# Substitutions in an antibody Fv against SigI

The target was RNA polymerase sigma factor SigI from Mycobacteriaceae.

Target sequence: MAGAAPAAVGVDAAEHRQVTDAFITACANGDLAALASVLDPSVWGVGTVLTDPALRQVNHGRHDVATNLLRYLGPGATVVSAAEPVLLAYDRRRLFAVVVLTIRDGLVLKIEATADPSARTQ

Starting Fv, with each chain numbered sequentially: VH: QVQLVESGGGVVKPGGSLRVSCVVSGFTIYDYAMHWVRQAPGKGLEWVSSIGEFEDPTNYAESVKGRFTISRDNAKNSLYLQMNSLRAEDTAVYYCARNRYRPSRGSWLDPWGQGTLVTVSS VL: QAVVTQPPSVSGAPGQRVIISCTGSGSSIEASNYVHWYQQLPGTAPKLLIYGNNKRPSGVPDRFSGSKSGTSASLAITGLQAEDEADYYCQSAGSSYTLVFGGGTKLTVL

Every structure and every gain, loss or neutral effect described here was computed rather than measured.

1. The VH D31F/E55Y/Y101F/S104K variant showed greatly reduced predicted binding relative to the starting Fv, which remained the template. Originally, VH Asp31 made a backbone hydrogen bond to target Arg62, VH Tyr101 rested on target Ser37, and VH Ser104 hydrogen-bonded to target Glu15, while VH Glu55 had no stable contact. The candidate could not be placed reliably on the target, and no single substitution could be blamed.

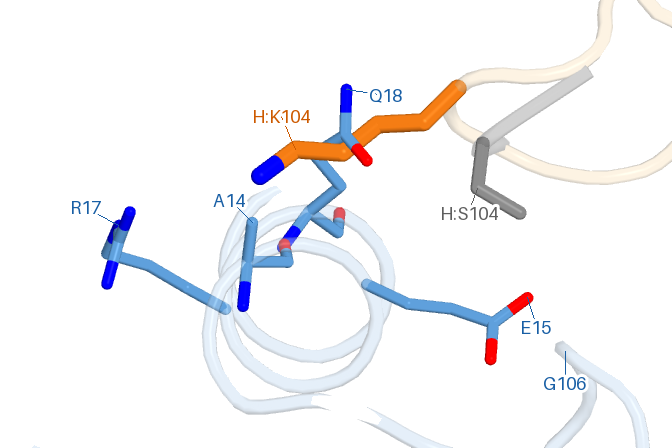
VH S104K overlaid on the template pose near target Glu15 and Gln18, with the old side chain gray, the new one orange and target residues blue. Throughout, dashed lines are the polar contacts of just the one model drawn; the description keeps to bonds found in a majority of the models.

2. With VH P103K introduced, predicted affinity fell sharply. This CDR-H3 proline had nestled against target Val19, Ala22 and Val38, whereas lysine gave no dependable binding geometry. A long, charged side chain probably suited this nonpolar helical patch poorly.

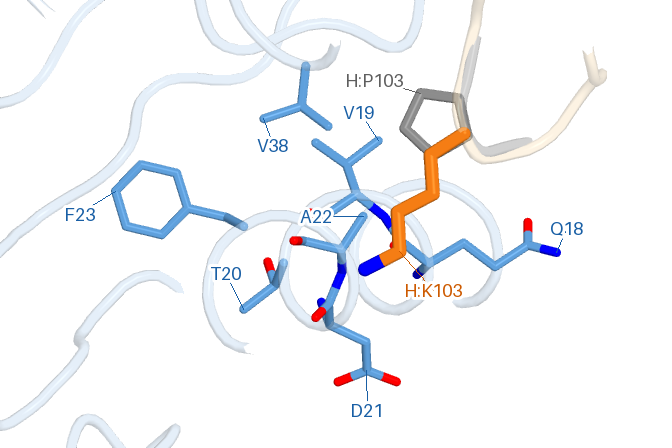
VH P103K overlaid on the template pose near target Val19, Ala22 and Val38.

3. The VH Y32F variant's modelled binding paralleled that of the template, which was retained. Tyrosine had only grazed target Pro41 and Arg62, and phenylalanine still brushed Arg62, suggesting that the hydroxyl contributed little.

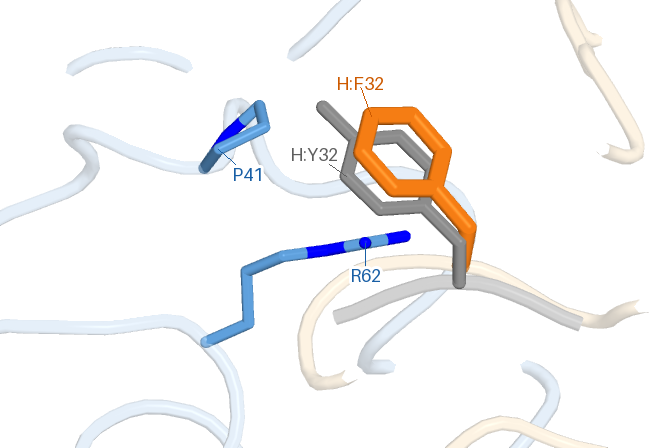
VH Y32F beside target Pro41 and Arg62.

4. VL Y34F, in CDR-L1, had a neutral influence on predicted binding and was not kept. Removing the hydroxyl eliminated a hydrogen bond to target Gln18 and left no lasting contact. That bond was apparently dispensable, as often happens when water can replace a polar partner.

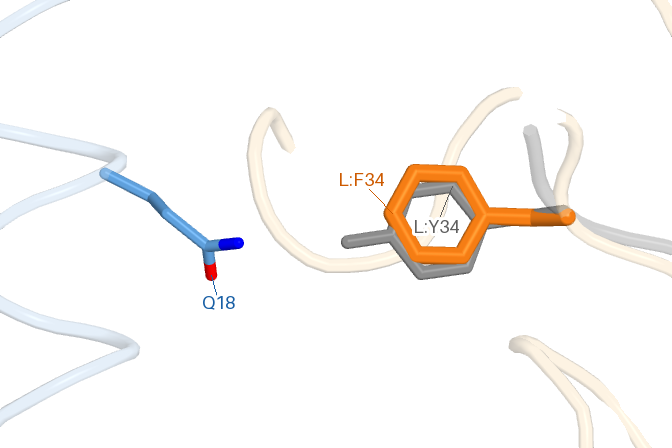
VL Y34F beside target Gln18.

5. Introduced into the template, VH F54D produced a loss in predicted binding. The CDR-H2 phenylalanine had lain against target Leu32, Ala36 and His63. Aspartate held none of these contacts, and the neighbouring salt bridge from VH Glu53 to target Arg62 also disappeared. A small carboxylate seemed a poor replacement for a ring covering this largely nonpolar surface.

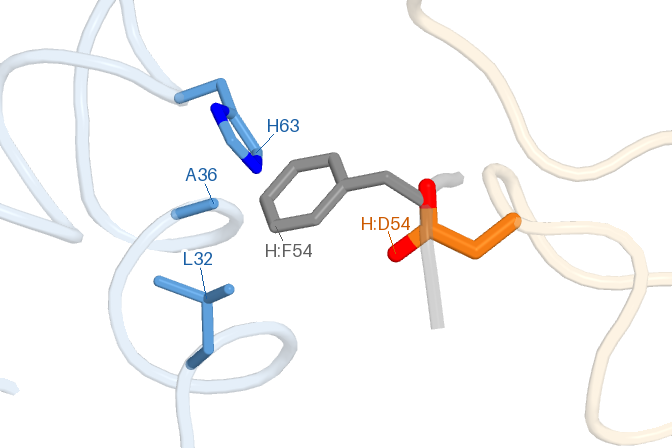
VH F54D beside target Leu32, Ala36 and His63.

6. For VH F54Q/P103M, the computed change in binding was a large decrease. Glutamine replaced the ring on target Leu32, Ala36 and His63, methionine replaced the proline on target Val19, Ala22 and Val38, and no reliable complex emerged. Methionine may have been too long despite being nonpolar, but its effect was not isolated.

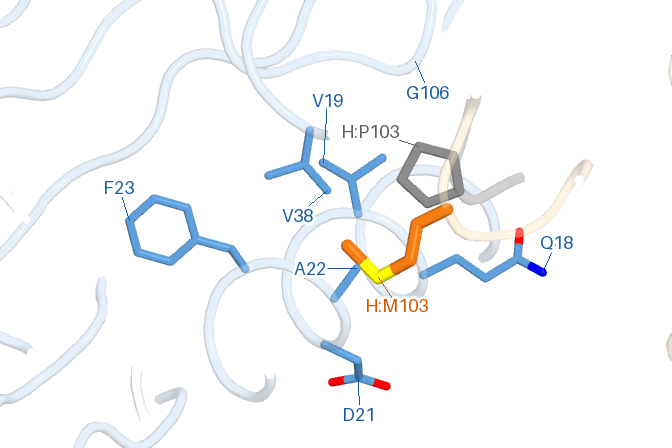
VH P103M overlaid on the template pose near target Val19, Ala22 and Val38.

7. The VH F54V/R102Y variant showed much weaker predicted binding. VH Arg102 had formed a salt bridge with target Asp105, hydrogen-bonded to its backbone and leaned on target Gly106 and Leu107. Tyrosine removed the charge, and valine shrank the side chain at VH position 54. Either could have mattered, but the candidate's placement was too uncertain to reveal new contacts.

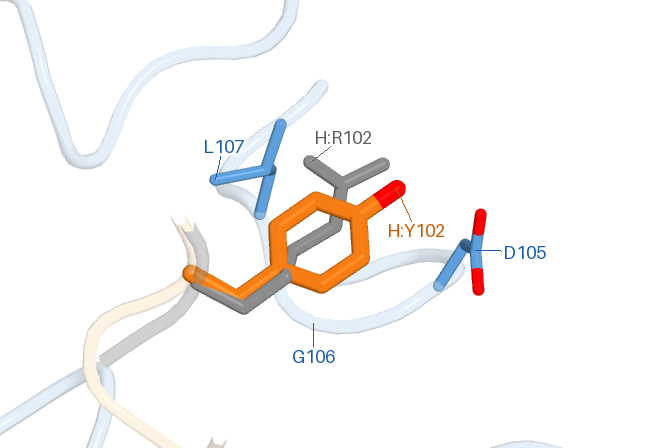
VH R102Y overlaid on the template pose near target Asp105, Gly106 and Leu107.

8. With VL S96L introduced, predicted affinity rose, and this candidate became the template. The CDR-L3 serine had made no persistent contact, whereas leucine reached target Ala33 and Ala34. Covering these small nonpolar residues probably accounted for the gain.

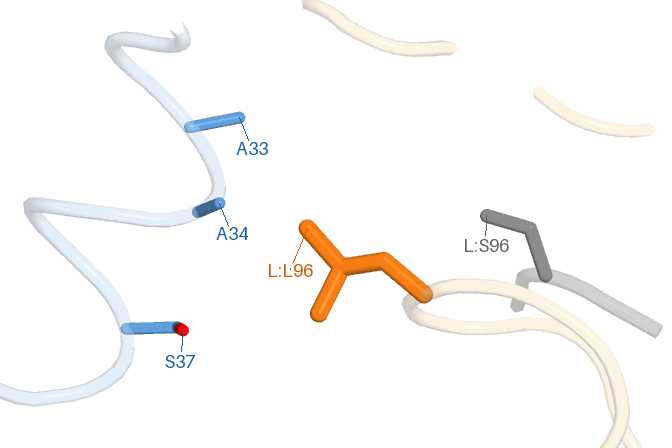
VL S96L beside target Ala33, Ala34 and Ser37.

9. The candidate combining VH Y32F/F54V/Y101R with VL Y97F fell far short of the template in modelled binding. VH Val54 touched target Leu32, Ala36 and His63, and VH Arg101 stayed on target Ser37. VH Phe32 lost a glancing contact with target Arg62, while VL Phe97 gained one with target Ala33. These largely preserved contacts did not explain the loss.

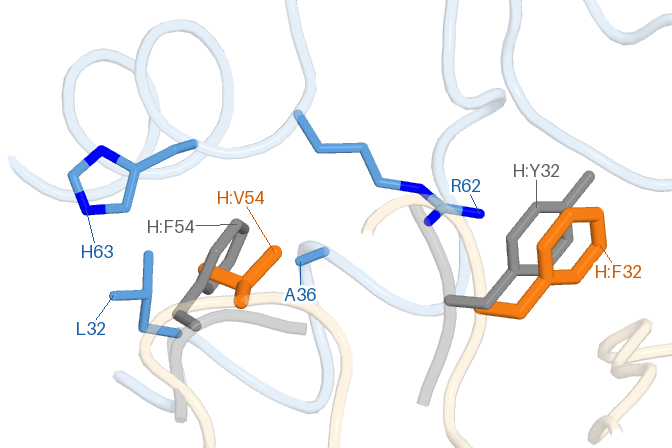
VH Y32F/F54V near target Leu32, Ala36, Arg62 and His63.

10. VH P103V had little influence on predicted binding, so proline stayed. Valine kept target Val19 and Ala22 but exchanged Val38 for Gln18, and VL Tyr34 lost its hydrogen bond to target Gln18. Compared with lysine, valine was probably tolerated because it is compact and nonpolar.

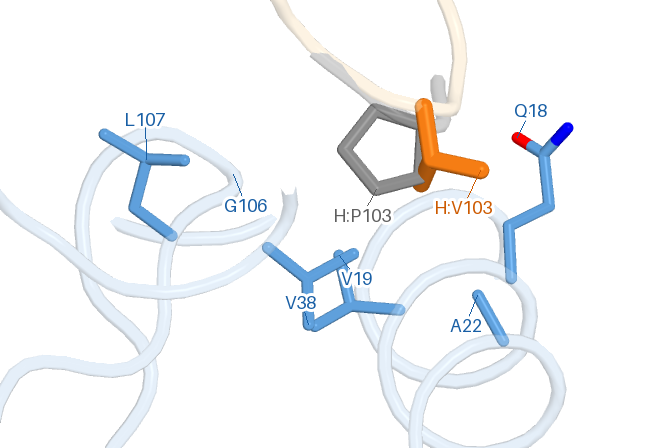
VH P103V beside target Gln18, Val19, Ala22 and Val38.

11. Introduced into the template, VH E53L/D56G produced a gain in predicted binding, and both substitutions were carried forward. VH Leu53 traded glutamate's salt bridge with target Arg62 for nonpolar contact with target Ala33 and Ala36. VH Gly56 gave up a marginal contact with target Ala33, from which VL Leu96 also withdrew, and VH Asp31 left target Pro41. Better hydrophobic coverage or a more adaptable loop may have outweighed these losses, but neither substitution was tested alone.

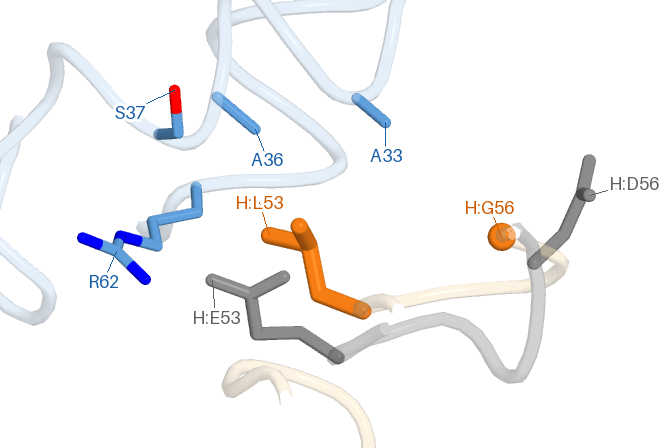
VH E53L/D56G near target Ala33, Ala36, Ser37 and Arg62.

12. For VH Y30L/Y101L, computed binding decreased steeply. VH Leu30 lost the tyrosine's contact with target His63, and VH Phe54 slipped off target Leu32, although VH Leu101 still met target Ser37. One or both rings may have supplied a broad, flat surface that leucine could not match.

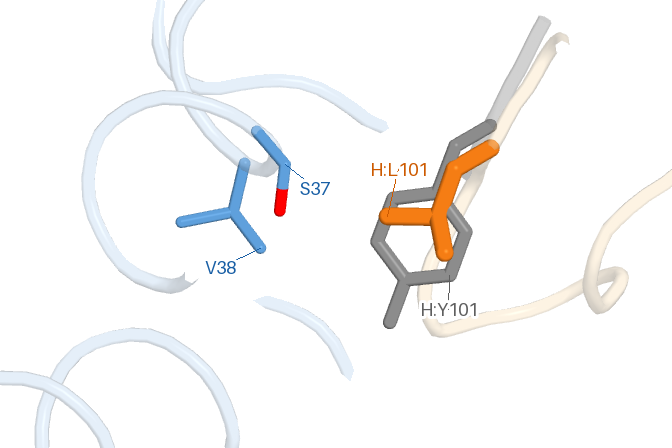
VH Y101L beside target Ser37 and Val38.

13. The VH Y32F/E55S/R102N/P103V variant showed severely reduced predicted binding. VH Asn102 kept arginine's other contacts but lacked the salt bridge to target Asp105. VH Val103 met target Gln18 and Val19 but lost Ala22 and Val38, while VH Leu53 left target Ala33 and VL Tyr34 lost its hydrogen bond. VH Y32F and P103V had each been neutral in earlier templates, and VH position 55 made no stable contact here, so the missing salt bridge was a plausible but unproven cause.

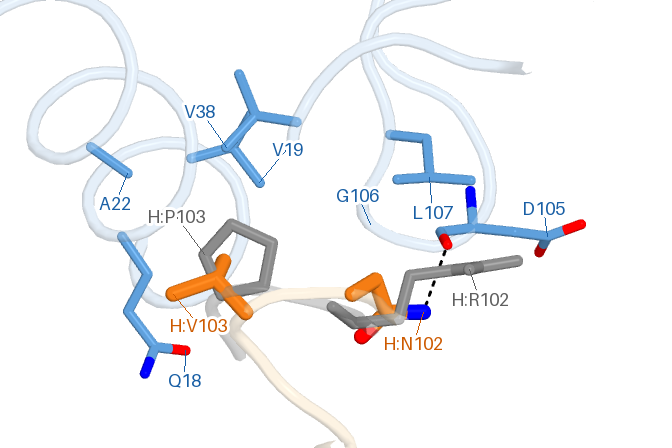
VH R102N/P103V near target Val19, Ala22, Val38 and Asp105.

14. With VH D31G/S104E introduced, predicted affinity dropped far below the template's. VH Asp31 and Ser104 had hydrogen-bonded to target Arg62 and Glu15, respectively, and the candidate yielded no trustworthy pose. The new glutamate may have been repelled by target Glu15, although glycine could also have loosened CDR-H1.

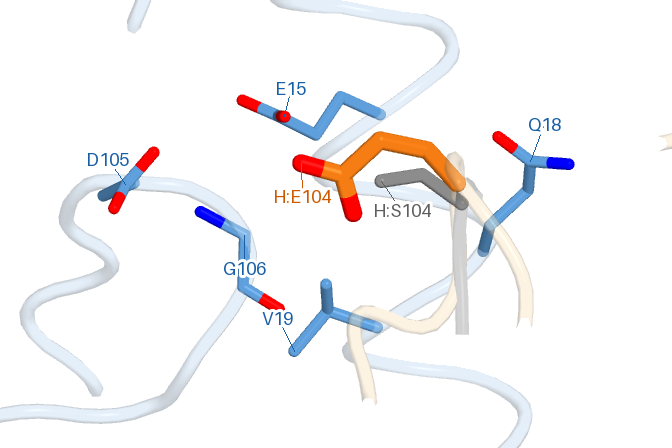
VH S104E overlaid on the template pose near target Glu15, Gln18 and Asp105.

15. The candidate carrying VH Y30T/F54S/S104Y and VL Y34H greatly underperformed the template in modelled binding. VH Thr30 lost target His63, VH Ser54 retained His63 but lost target Leu32, Ala36 and Arg62, and VL His34 made no bond to target Gln18. New contacts, including VH Tyr104 with target Ala14, did not compensate. Removing the rings around target His63 may have contributed to the loss.

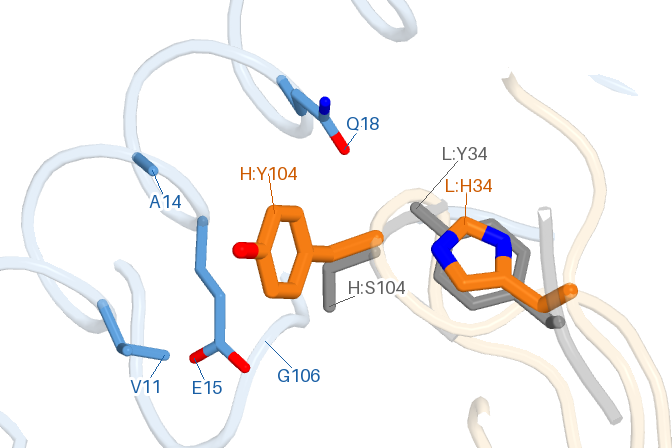
VH S104Y and VL Y34H near target Ala14, Glu15 and Gln18.

16. VH A33V/S104A together with VL N54S/L96K favored predicted binding, and all were kept. VH Ala104 lost serine's hydrogen bond to target Glu15 but stayed against Glu15 and Gln18, while VH Arg105 gained a salt bridge to target Glu15. The other substituted positions had no consistent target contact in either template or candidate. Alanine may have freed the glutamate to pair with arginine, although no variant isolated this effect.

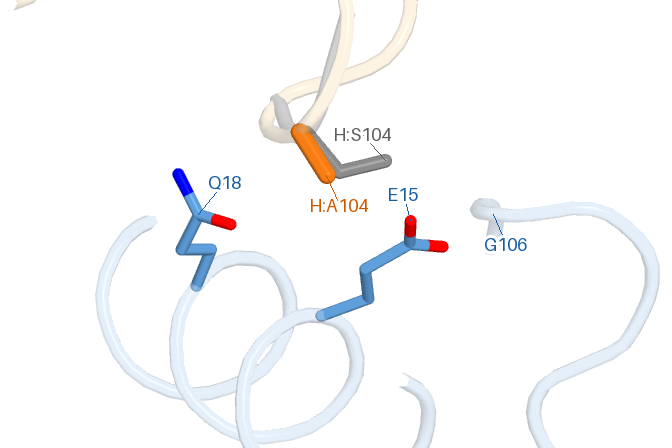
VH S104A beside target Glu15, Gln18 and Gly106.

Candidate 16 was the best design overall, with far better predicted binding than the starting Fv. It differed from the start by VH A33V/E53L/D56G/S104A and VL N54S/S96K.

Final design: VH: QVQLVESGGGVVKPGGSLRVSCVVSGFTIYDYVMHWVRQAPGKGLEWVSSIGLFEGPTNYAESVKGRFTISRDNAKNSLYLQMNSLRAEDTAVYYCARNRYRPARGSWLDPWGQGTLVTVSS VL: QAVVTQPPSVSGAPGQRVIISCTGSGSSIEASNYVHWYQQLPGTAPKLLIYGNSKRPSGVPDRFSGSKSGTSASLAITGLQAEDEADYYCQSAGSKYTLVFGGGTKLTVL

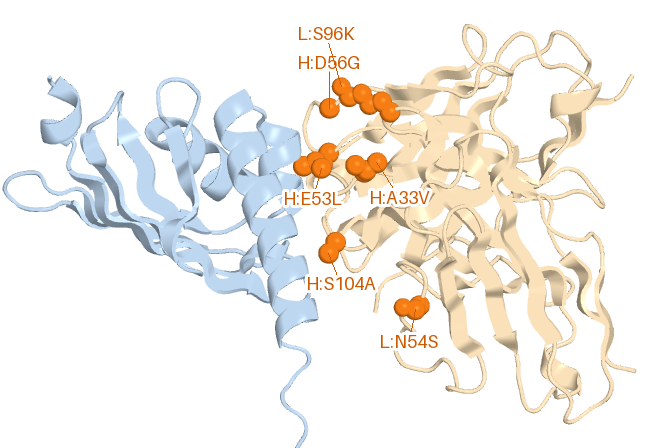
The final complex, with the target pale blue, the binder pale orange and side chains that differ from the start as orange spheres.

The predictions favored an interface carried mainly by VH. In CDR-H3, they favored a positive Arg102 against target Asp105 and a compact, nonpolar proline or valine at position 103 against target Val19 and Ala22. The best design also placed a small residue at VH position 104, with VH Arg105 pairing with target Glu15. Across target Leu32, Ala33, Ala36 and His63, the preference was for hydrophobic cover from VH Phe54, Tyr30 and Leu53, the last introduced together with VH Gly56. VH Tyr101 remained on target Ser37, although its replacements were tried only in combinations, and the hydroxyls of VH Tyr32 and VL Tyr34 appeared optional.

The predictions most directly disfavored charge on the nonpolar patches, as with aspartate at VH position 54 or lysine at VH position 103. Less certainly, because the evidence came from combined substitutions, they argued against removing the charge of VH Arg102, replacing the rings at VH positions 30, 54 and 101, or putting a long or bulky side chain at VH position 104.